Interviewer: The target is an acyl carrier protein from Acidobacteriota: MTPTQETIRQTLAPMALAPLPDDEEVSLFEAGVLDSFGLLEAIARLETAFGVKVPDADLVPRRFETLGKIERYFESRRSVAAG

The starting binder is an antibody Fv: VH: EVQLQQSGAELVKPGASVKLSCTASGFTYTGQVAHWVKQRPEQGLEWIGRINVKHSQTKYDPKFQGKATITADTSSNTAYLQLSSLTSEDTAVYYCARGHILEYWGQGTTLTVSS VL: DIVLTQSQKFMSTSVGDRVSVTCKASQNVIILVAWYQQKPGQSPKALIYSASRRFSGVPDRFTGSGSGTDFTLTISNVQSEDLAEYFCQQLYSPVYTFGGGTKLEIK

Folding the sequences together gives this model.
């Protein structure tokens, strides 16, 4: 497990409505971890954890629906912010 | 259309137990979390706890542990609140709500505990 | 426990006015605050989530703002039907808590 993925899981655990899946490609919505309103809560927690702001244009459910997608997004945003 | 129908008003004696119900219709998946909220006259809202109906996981405010038991029946899409060892402090309106954020609310059930 | 304080228990206003209801959290809750309206004799109704996002069907005159510990629900162009009690709620903790409520009276 990468350090980024570990941070994501620790950040979402307090708000998770069901156990976080081991498989990073499982939909968090289908697994019952988040509902549609939980997305903004999850993003707010992740922004704080990574020190990165997510633009409103990026706030679409499909972009963040799995732990893997979340990891890839925040890794790409940290690279841009550092550059 | 999402609807939450709660069971009727209850008049019970101190020391008894009661089980309140809340049946949801119009949901297919996102209403898997049911909440119970207490409101006493001239007082605010108190969150009692929640249940994930699919996974049967519960979370309670510590103030209600031992007093409240939340259960659910997935097949009937019904959540239950059982209150034990009733006292006058349990006299209140009890609401059910659905969603991660309490988006949908039932009509409330009035519980009166009186000797 | 995260305590939410609504310091104004009662507020009085007139139709057409602008009014602000405040909510202070005992610790940083980021933007994880919701607002509810409860009209006399009715169940609560969800207004705002994530501090500033309106639920579907909520009029534009209701706006939420704030982050961290200080949150505000603002009602612009107050209407007579806005007579209600307003509650904030935090979702940061796994144990949800509500503010004590603010009753808005319309003259």
């Amino acid at each position: 497990m990468t350090p980024t993925q570990e941070t994501i899981r620790q950040t979402l655990a307090p708000m998770a409505l069901a156990p976080l899946p081991d498989d990073e490609e499982v939909s968090l919505f289908e697994a019952g971890v988040l509902d549609s309103f939980g997305l903004l809560e999850a993003i707010a927690r992740l922004e704080t954890a990574f020190g990165v702001k997510v633009p409103d244009a990026d706030l679409v459910p499909r972009r963040f629906e799995t732990l893997g997608k979340i990891e890839r997004y925040f890794e790409s945003r940290r690279s841009v912010a550092a550059g | 259309e999402v609807q939450l129908q709660q069971s009727g008003a209850e008049l019970v004696k101190p020391g008894a137990s009661v089980k309140l119900s809340c049946t949801a219709s119009g949901f297919t998946y996102t209403g898997q979390v049911a909440h119970w909220v207490k409101q006493r006259p001239e007082q605010g809202l108190e969150w009692i706890g929640r249940i994930n109906v699919k996974h049967s996981q519960t979370k309670y405010d510590p103030k209600f542990q031992g007093k409240a038991t939340i259960t659910a029946d997935t097949s009937s899409n019904t959540a239950y609140l059982q209150l034990s060892s009733l006292t006058s402090e349990d006299t209140a309106v009890y609401y059910c709500a659905r969603g991660h954020i309490l988006e949908y609310w039932g009509q409330g059930t009035t519980l009166t505990v009186s000797s | 426990d995260i305590v939410l304080t609504q310091s104004q228990k009662f507020m009085s206003t007139s139709v057409g006015d602008r009014v602000s209801v405040t909510c202070k959290a005992s610790q940083n809750v980021i933007i994880l605050v919701a607002w509810y309206q409860q009209k006399p004799g009715q169940s609560p109704k969800a207004l705002i989530y994530s501090a500033s996002r309106r639920f579907s069907g909520v009029p534009d005159r209701f706006t939420g703002s704030g982050s961290g510990t200080d949150f505000t629900l603002t009602i612009s162009n107050v209407q007579s039907e806005d007579l209600a009690e307003y509650f904030c709620q935090q979702l940061y903790s796994p144990v949800y808590t509500f503010g004590g409520g603010t009753k808005l009276e319309i003259k």

How does it sit?

Designer: I number each chain sequentially and mark binder residues heavy or light. Heavy His100 lies against target Met15, Leu17, Asp35 and Glu41. Heavy Ile101 and Glu103 join light Tyr49 and Phe55 around target Phe37, while the light chain's first and third loops meet target Arg45. These structures and every effect I describe are computed, with nothing measured in a lab.

Interviewer: Does the first candidate, light Ser50→Glu, improve affinity?

Designer: No, predicted affinity drops. The serine only grazes target Leu40 and Glu41, and with glutamate there is no reliable pose. Repulsion from target Glu41 is a plausible cause.

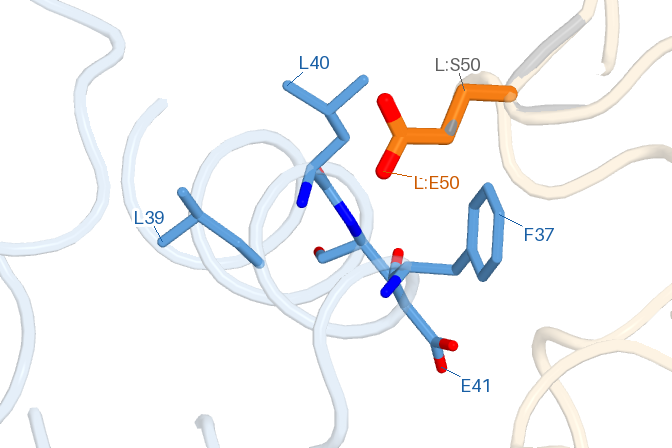
Light Ser50→Glu laid onto the baseline pose near target Phe37, Leu40 and Glu41, with the old side chain gray, the new one orange and target residues blue. Only one of the repeated predictions is pictured each time, with dashes for its possible hydrogen bonds; the description keeps to bonds found in a majority of the models.

Interviewer: Up, down or flat: how does light Leu91→Tyr affect binding?

Designer: Down, in the prediction. The leucine's backbone hydrogen-bonds to target Arg45, but the tyrosine candidate cannot be placed with confidence. The ring may be too bulky here.

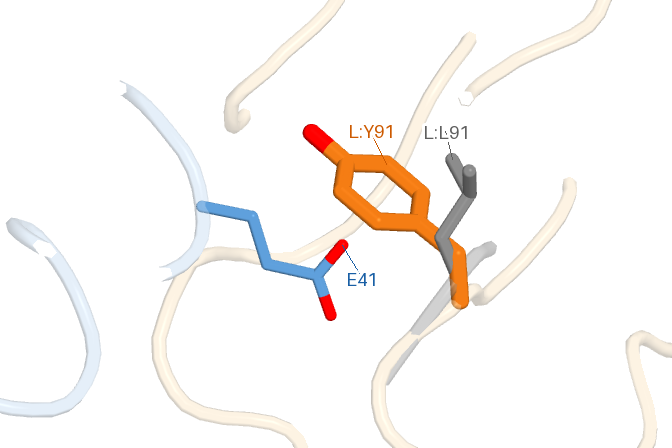
Light Leu91→Tyr beside target Glu41.

Interviewer: How would you describe the impact of heavy Ile101→Met?

Designer: Negative, as modelled. The isoleucine, in the third heavy loop, rests against target Phe37, and methionine leaves the docking uncertain. A compact, branched side chain may fit better.

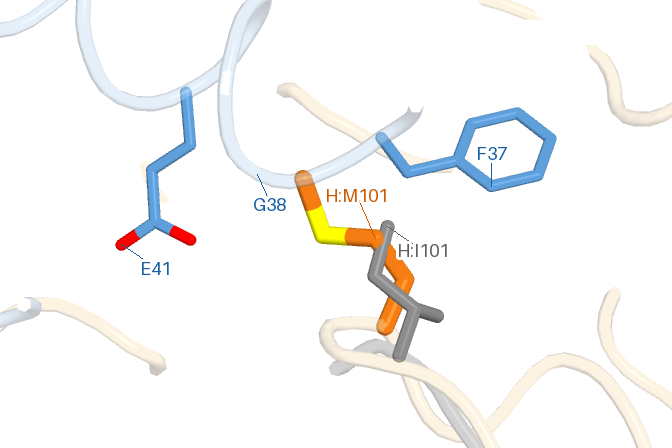
Heavy Ile101→Met with target Phe37, Gly38 and Glu41.

Interviewer: Does heavy Gly31→Lys improve affinity?

Designer: Yes, predicted affinity improves, and this becomes the baseline. Neither residue holds a steady target contact here, though heavy Gln57 now meets target Ala18. The benefit may be indirect, perhaps because replacing a flexible glycine steadies the first heavy loop.

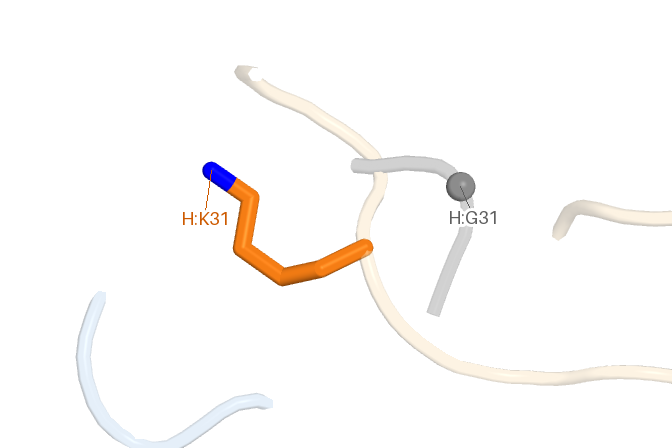
Heavy Gly31→Lys, with no target residue near enough to draw.

Interviewer: Up, down or flat for light Leu91→Ser?

Designer: Up, by prediction, so it joins the baseline. Leucine leans on target Glu41, whereas serine hydrogen-bonds to it and keeps the backbone bond to target Arg45. A small hydroxyl probably suits that carboxylate better than a hydrocarbon does.

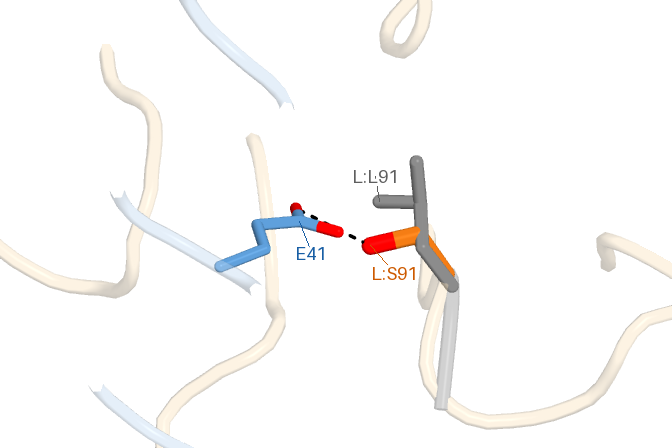
Light Leu91→Ser beside target Glu41.

Interviewer: What is the impact of light Tyr49→Met?

Designer: Positive, as modelled, and it is carried forward. Both side chains at this framework position touch target Phe37 and Leu40. Meanwhile heavy His100 leaves target Leu17, heavy Ile101 leaves target Phe37, and heavy Glu103 approaches the like-charged target Asp35. Those shifts don't explain the gain, though flexible methionine may fit the hydrophobic patch more snugly.

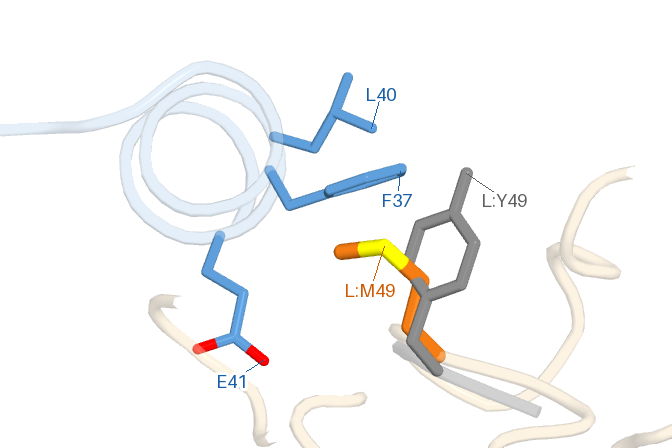
Light Tyr49→Met with target Phe37, Leu40 and Glu41.

Interviewer: Could you tell me whether light Ile31→Tyr improves affinity?

Designer: No, predicted affinity drops sharply. Tyrosine keeps the contact with target Ala44 and adds a hydrogen bond to target Glu47, while heavy Lys31 loses one that it makes to target Ser36 in the current baseline. That trade hardly explains so large a fall, but an added bond evidently guarantees nothing.

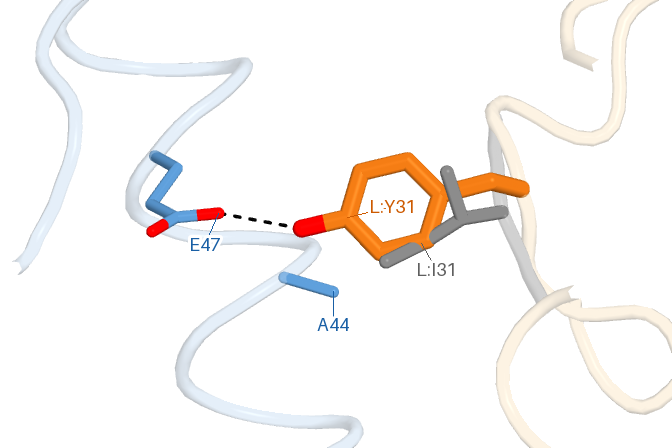
Light Ile31→Tyr with target Ala44 and Glu47.

Interviewer: Is heavy Asn52→Lys up, down or flat?

Designer: Far down, in the prediction. Asparagine hydrogen-bonds to the target backbone at Leu17 and Gly32, and lysine yields no dependable pose. A short amide can both donate and accept hydrogen bonds, a role the long, charged lysine probably cannot fill.

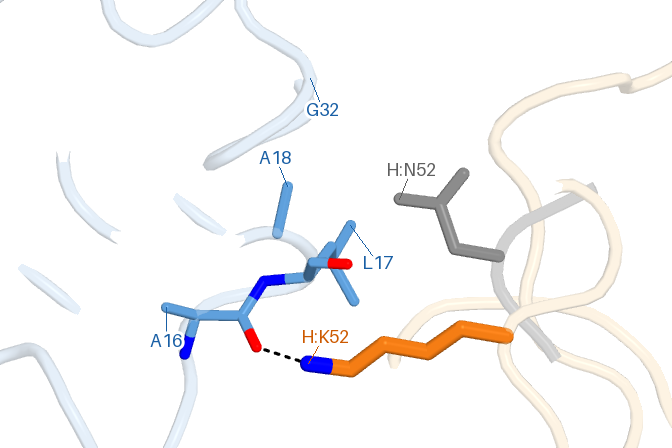
Heavy Asn52→Lys with target Ala16, Leu17, Ala18 and Gly32.

Interviewer: How would you describe the effect of heavy Gly99→Asp?

Designer: Strongly negative, as computed. Glycine just brushes target Asp35, and aspartate puts a second negative charge beside it. The aspartate and heavy Ile101 both gain contact with target Phe37, and heavy Glu103 no longer crowds target Asp35, but the new repulsion or the loss of glycine's flexibility seems to outweigh that.

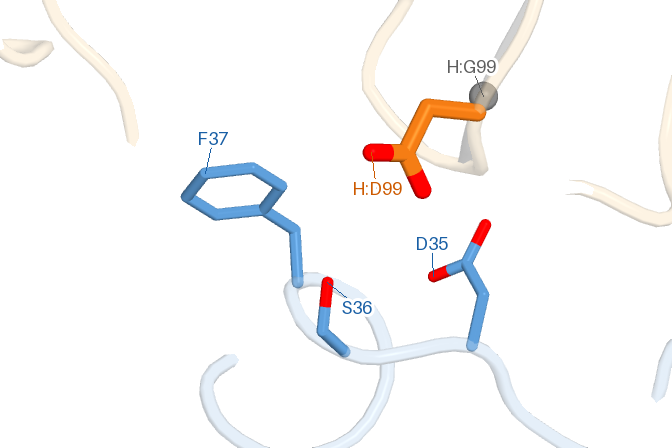
Heavy Gly99→Asp with target Asp35, Ser36 and Phe37.

Interviewer: Does heavy His100→Arg improve affinity?

Designer: No, predicted affinity falls steeply. Histidine nestles against target Met15, Gly38 and Glu41, hydrogen-bonding to that glutamate and, through its backbone, to target Asp35. Arginine forms salt bridges with both acids and bonds to the target backbone at Met15 and Val33. However, heavy Asn52 loses target Gly32, heavy Lys31 loses target Ser36, and light Met49 loses target Leu40. The longer side chain may gain its contacts by unseating the rest.

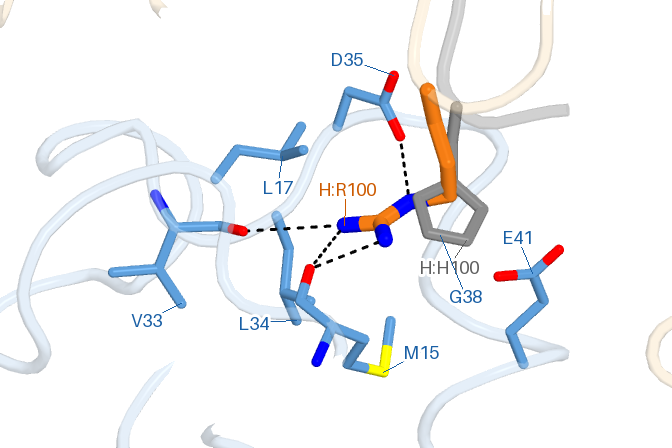
Heavy His100→Arg with target Met15, Leu17, Val33, Asp35, Gly38 and Glu41.

Interviewer: Up, down or flat for heavy His55→Leu?

Designer: Flat, by prediction, so the baseline stays. Leucine still touches target Ala18 but gives up histidine's hydrogen bond to the backbone of target Ala31. The bond from heavy Lys31 to target Ser36 also goes, suggesting that neither is essential.

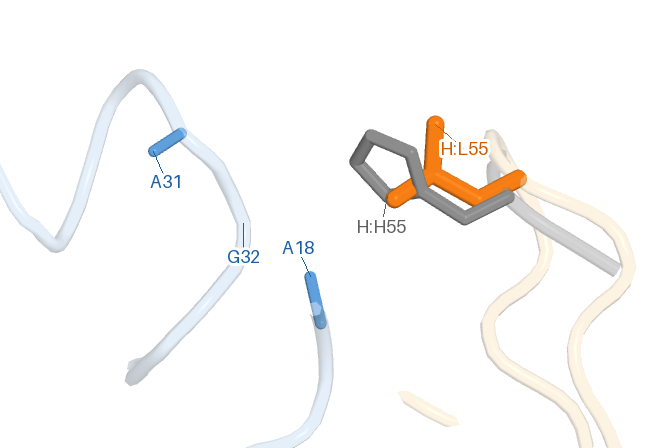
Heavy His55→Leu with target Ala18, Ala31 and Gly32.

Interviewer: What impact does light Ser50→Ile have?

Designer: Negligible, as modelled, and serine stays. Isoleucine presses against target Glu41, which serine scarcely reaches, but the losses include light Arg53's salt bridge with target Asp56. The changes may cancel.

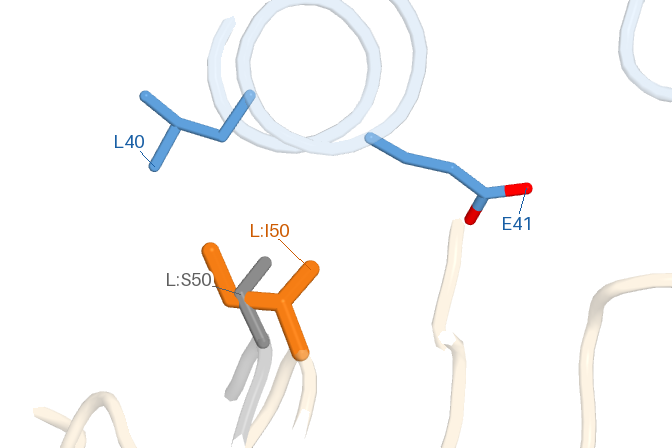
Light Ser50→Ile with target Leu40 and Glu41.

Interviewer: Does light Met49→Asn improve affinity?

Designer: No, expected affinity drops a long way. Asparagine keeps target Phe37 but loses target Leu40, and heavy-chain hydrogen bonds to target Gly32 and Ser36 disappear. It is probably too short and polar to cover the patch.

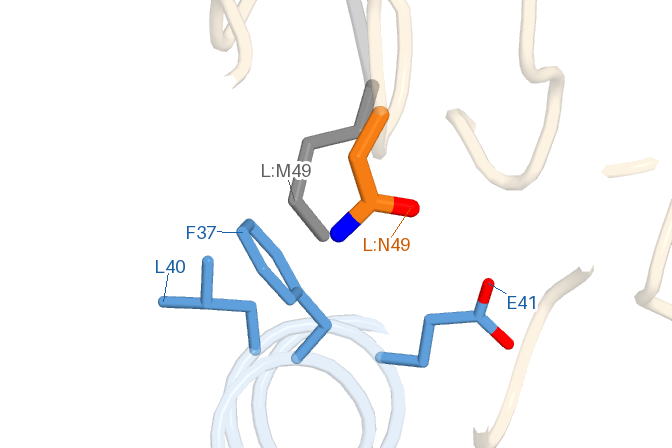
Light Met49→Asn with target Phe37, Leu40 and Glu41.

Interviewer: Up, down or flat for light Tyr92→Asp?

Designer: Sharply down, in the prediction. Tyrosine bonds to target Arg45 through its backbone, and although an acid near arginine sounds attractive, this candidate has no trustworthy pose. The contacts don't say why; the ring may support the loop's shape.

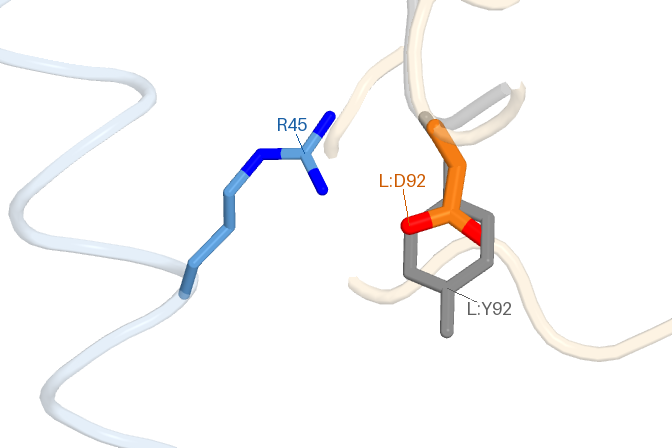
Light Tyr92→Asp beside target Arg45.

Interviewer: How would you describe the impact of light Met49→Asp?

Designer: Strongly negative, as computed. Methionine covers target Phe37 and Leu40, while aspartate gives no convincing placement. Burying a charge against those hydrophobic residues is likely costly.

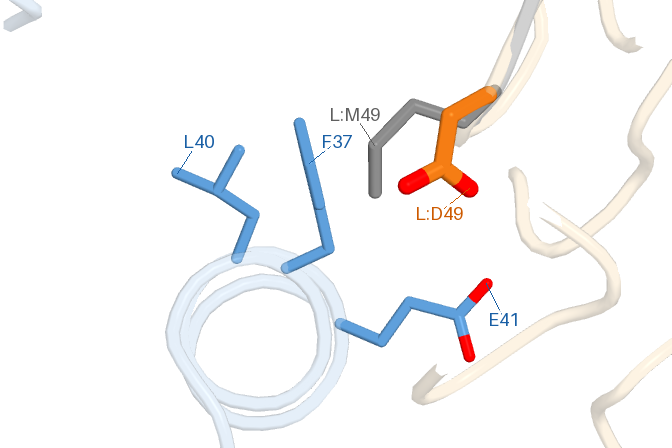
Light Met49→Asp laid onto the baseline pose near target Phe37, Leu40 and Glu41.

Interviewer: Does light Met49→Leu improve affinity?

Designer: No, predicted affinity falls heavily. Leucine touches target Phe37 but misses target Leu40, and light Arg53 loses its salt bridge to target Asp56. Being hydrophobic seems insufficient without methionine's reach.

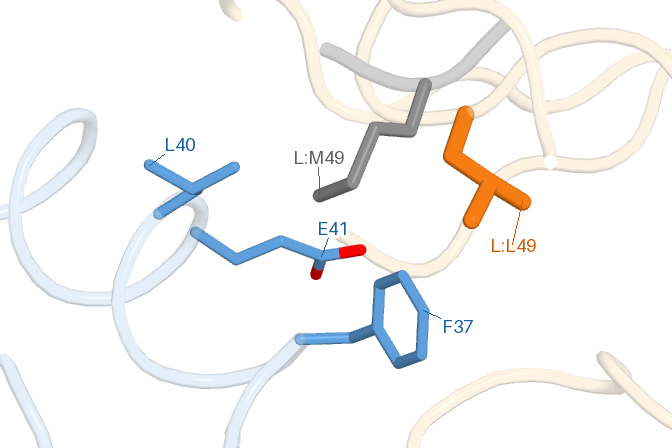
Light Met49→Leu with target Phe37, Leu40 and Glu41.

Interviewer: Is light Ser91→Tyr up, down or flat?

Designer: Far down, by prediction. The substitution removes the serine that bonds to target Glu41, and tyrosine here again leaves the pose unresolved, consistent with a cramped site.

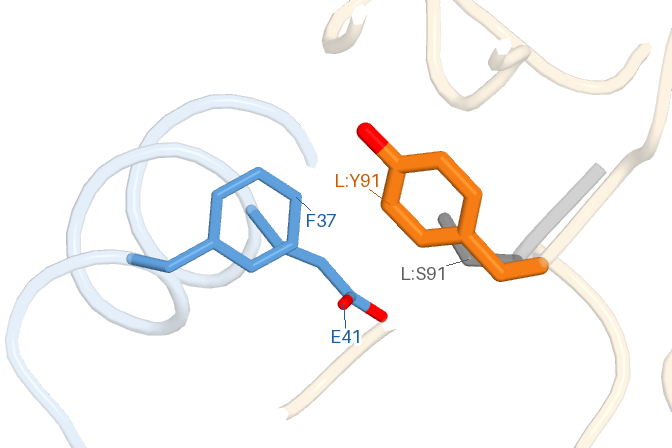
Light Ser91→Tyr with target Phe37 and Glu41.

Interviewer: Which design is best overall?

Designer: The one carrying heavy Gly31→Lys, light Leu91→Ser and light Tyr49→Met. It is predicted to bind far better than the start, with a confidently modelled interface.

Its sequence is: VH: EVQLQQSGAELVKPGASVKLSCTASGFTYTKQVAHWVKQRPEQGLEWIGRINVKHSQTKYDPKFQGKATITADTSSNTAYLQLSSLTSEDTAVYYCARGHILEYWGQGTTLTVSS VL: DIVLTQSQKFMSTSVGDRVSVTCKASQNVIILVAWYQQKPGQSPKALIMSASRRFSGVPDRFTGSGSGTDFTLTISNVQSEDLAEYFCQQSYSPVYTFGGGTKLEIK

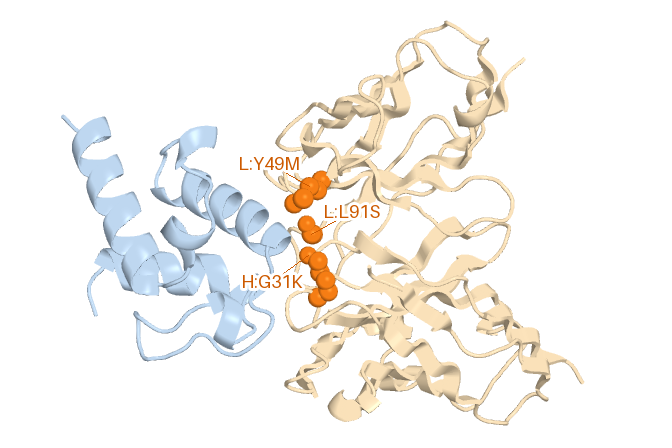
The whole final complex, target pale blue and binder pale orange, with side chains that differ from the start as orange spheres.

Interviewer: What does this target want from a binder?

Designer: The predictions favor a long, flexible hydrophobic side chain at light 49, spanning target Phe37 and Leu40. Methionine beats tyrosine there, and shorter residues fare far worse. Around target Glu41 they favor modestly sized hydrogen-bond partners, light Ser91 and heavy His100, alongside branched heavy Ile101. They also favor keeping heavy Asn52 against the target backbone, light Ile31 on target Ala44 and light Tyr92 at target Arg45. Lysine is preferred to glycine at heavy 31, for less certain reasons, while heavy 55 tolerates leucine and light 50 isoleucine.

They disfavor acids at light 49, light 50, light 92 and heavy 99, and bulkier replacements at light 31, light 91, heavy 52 and heavy 100, even where the larger residue adds hydrogen bonds or salt bridges.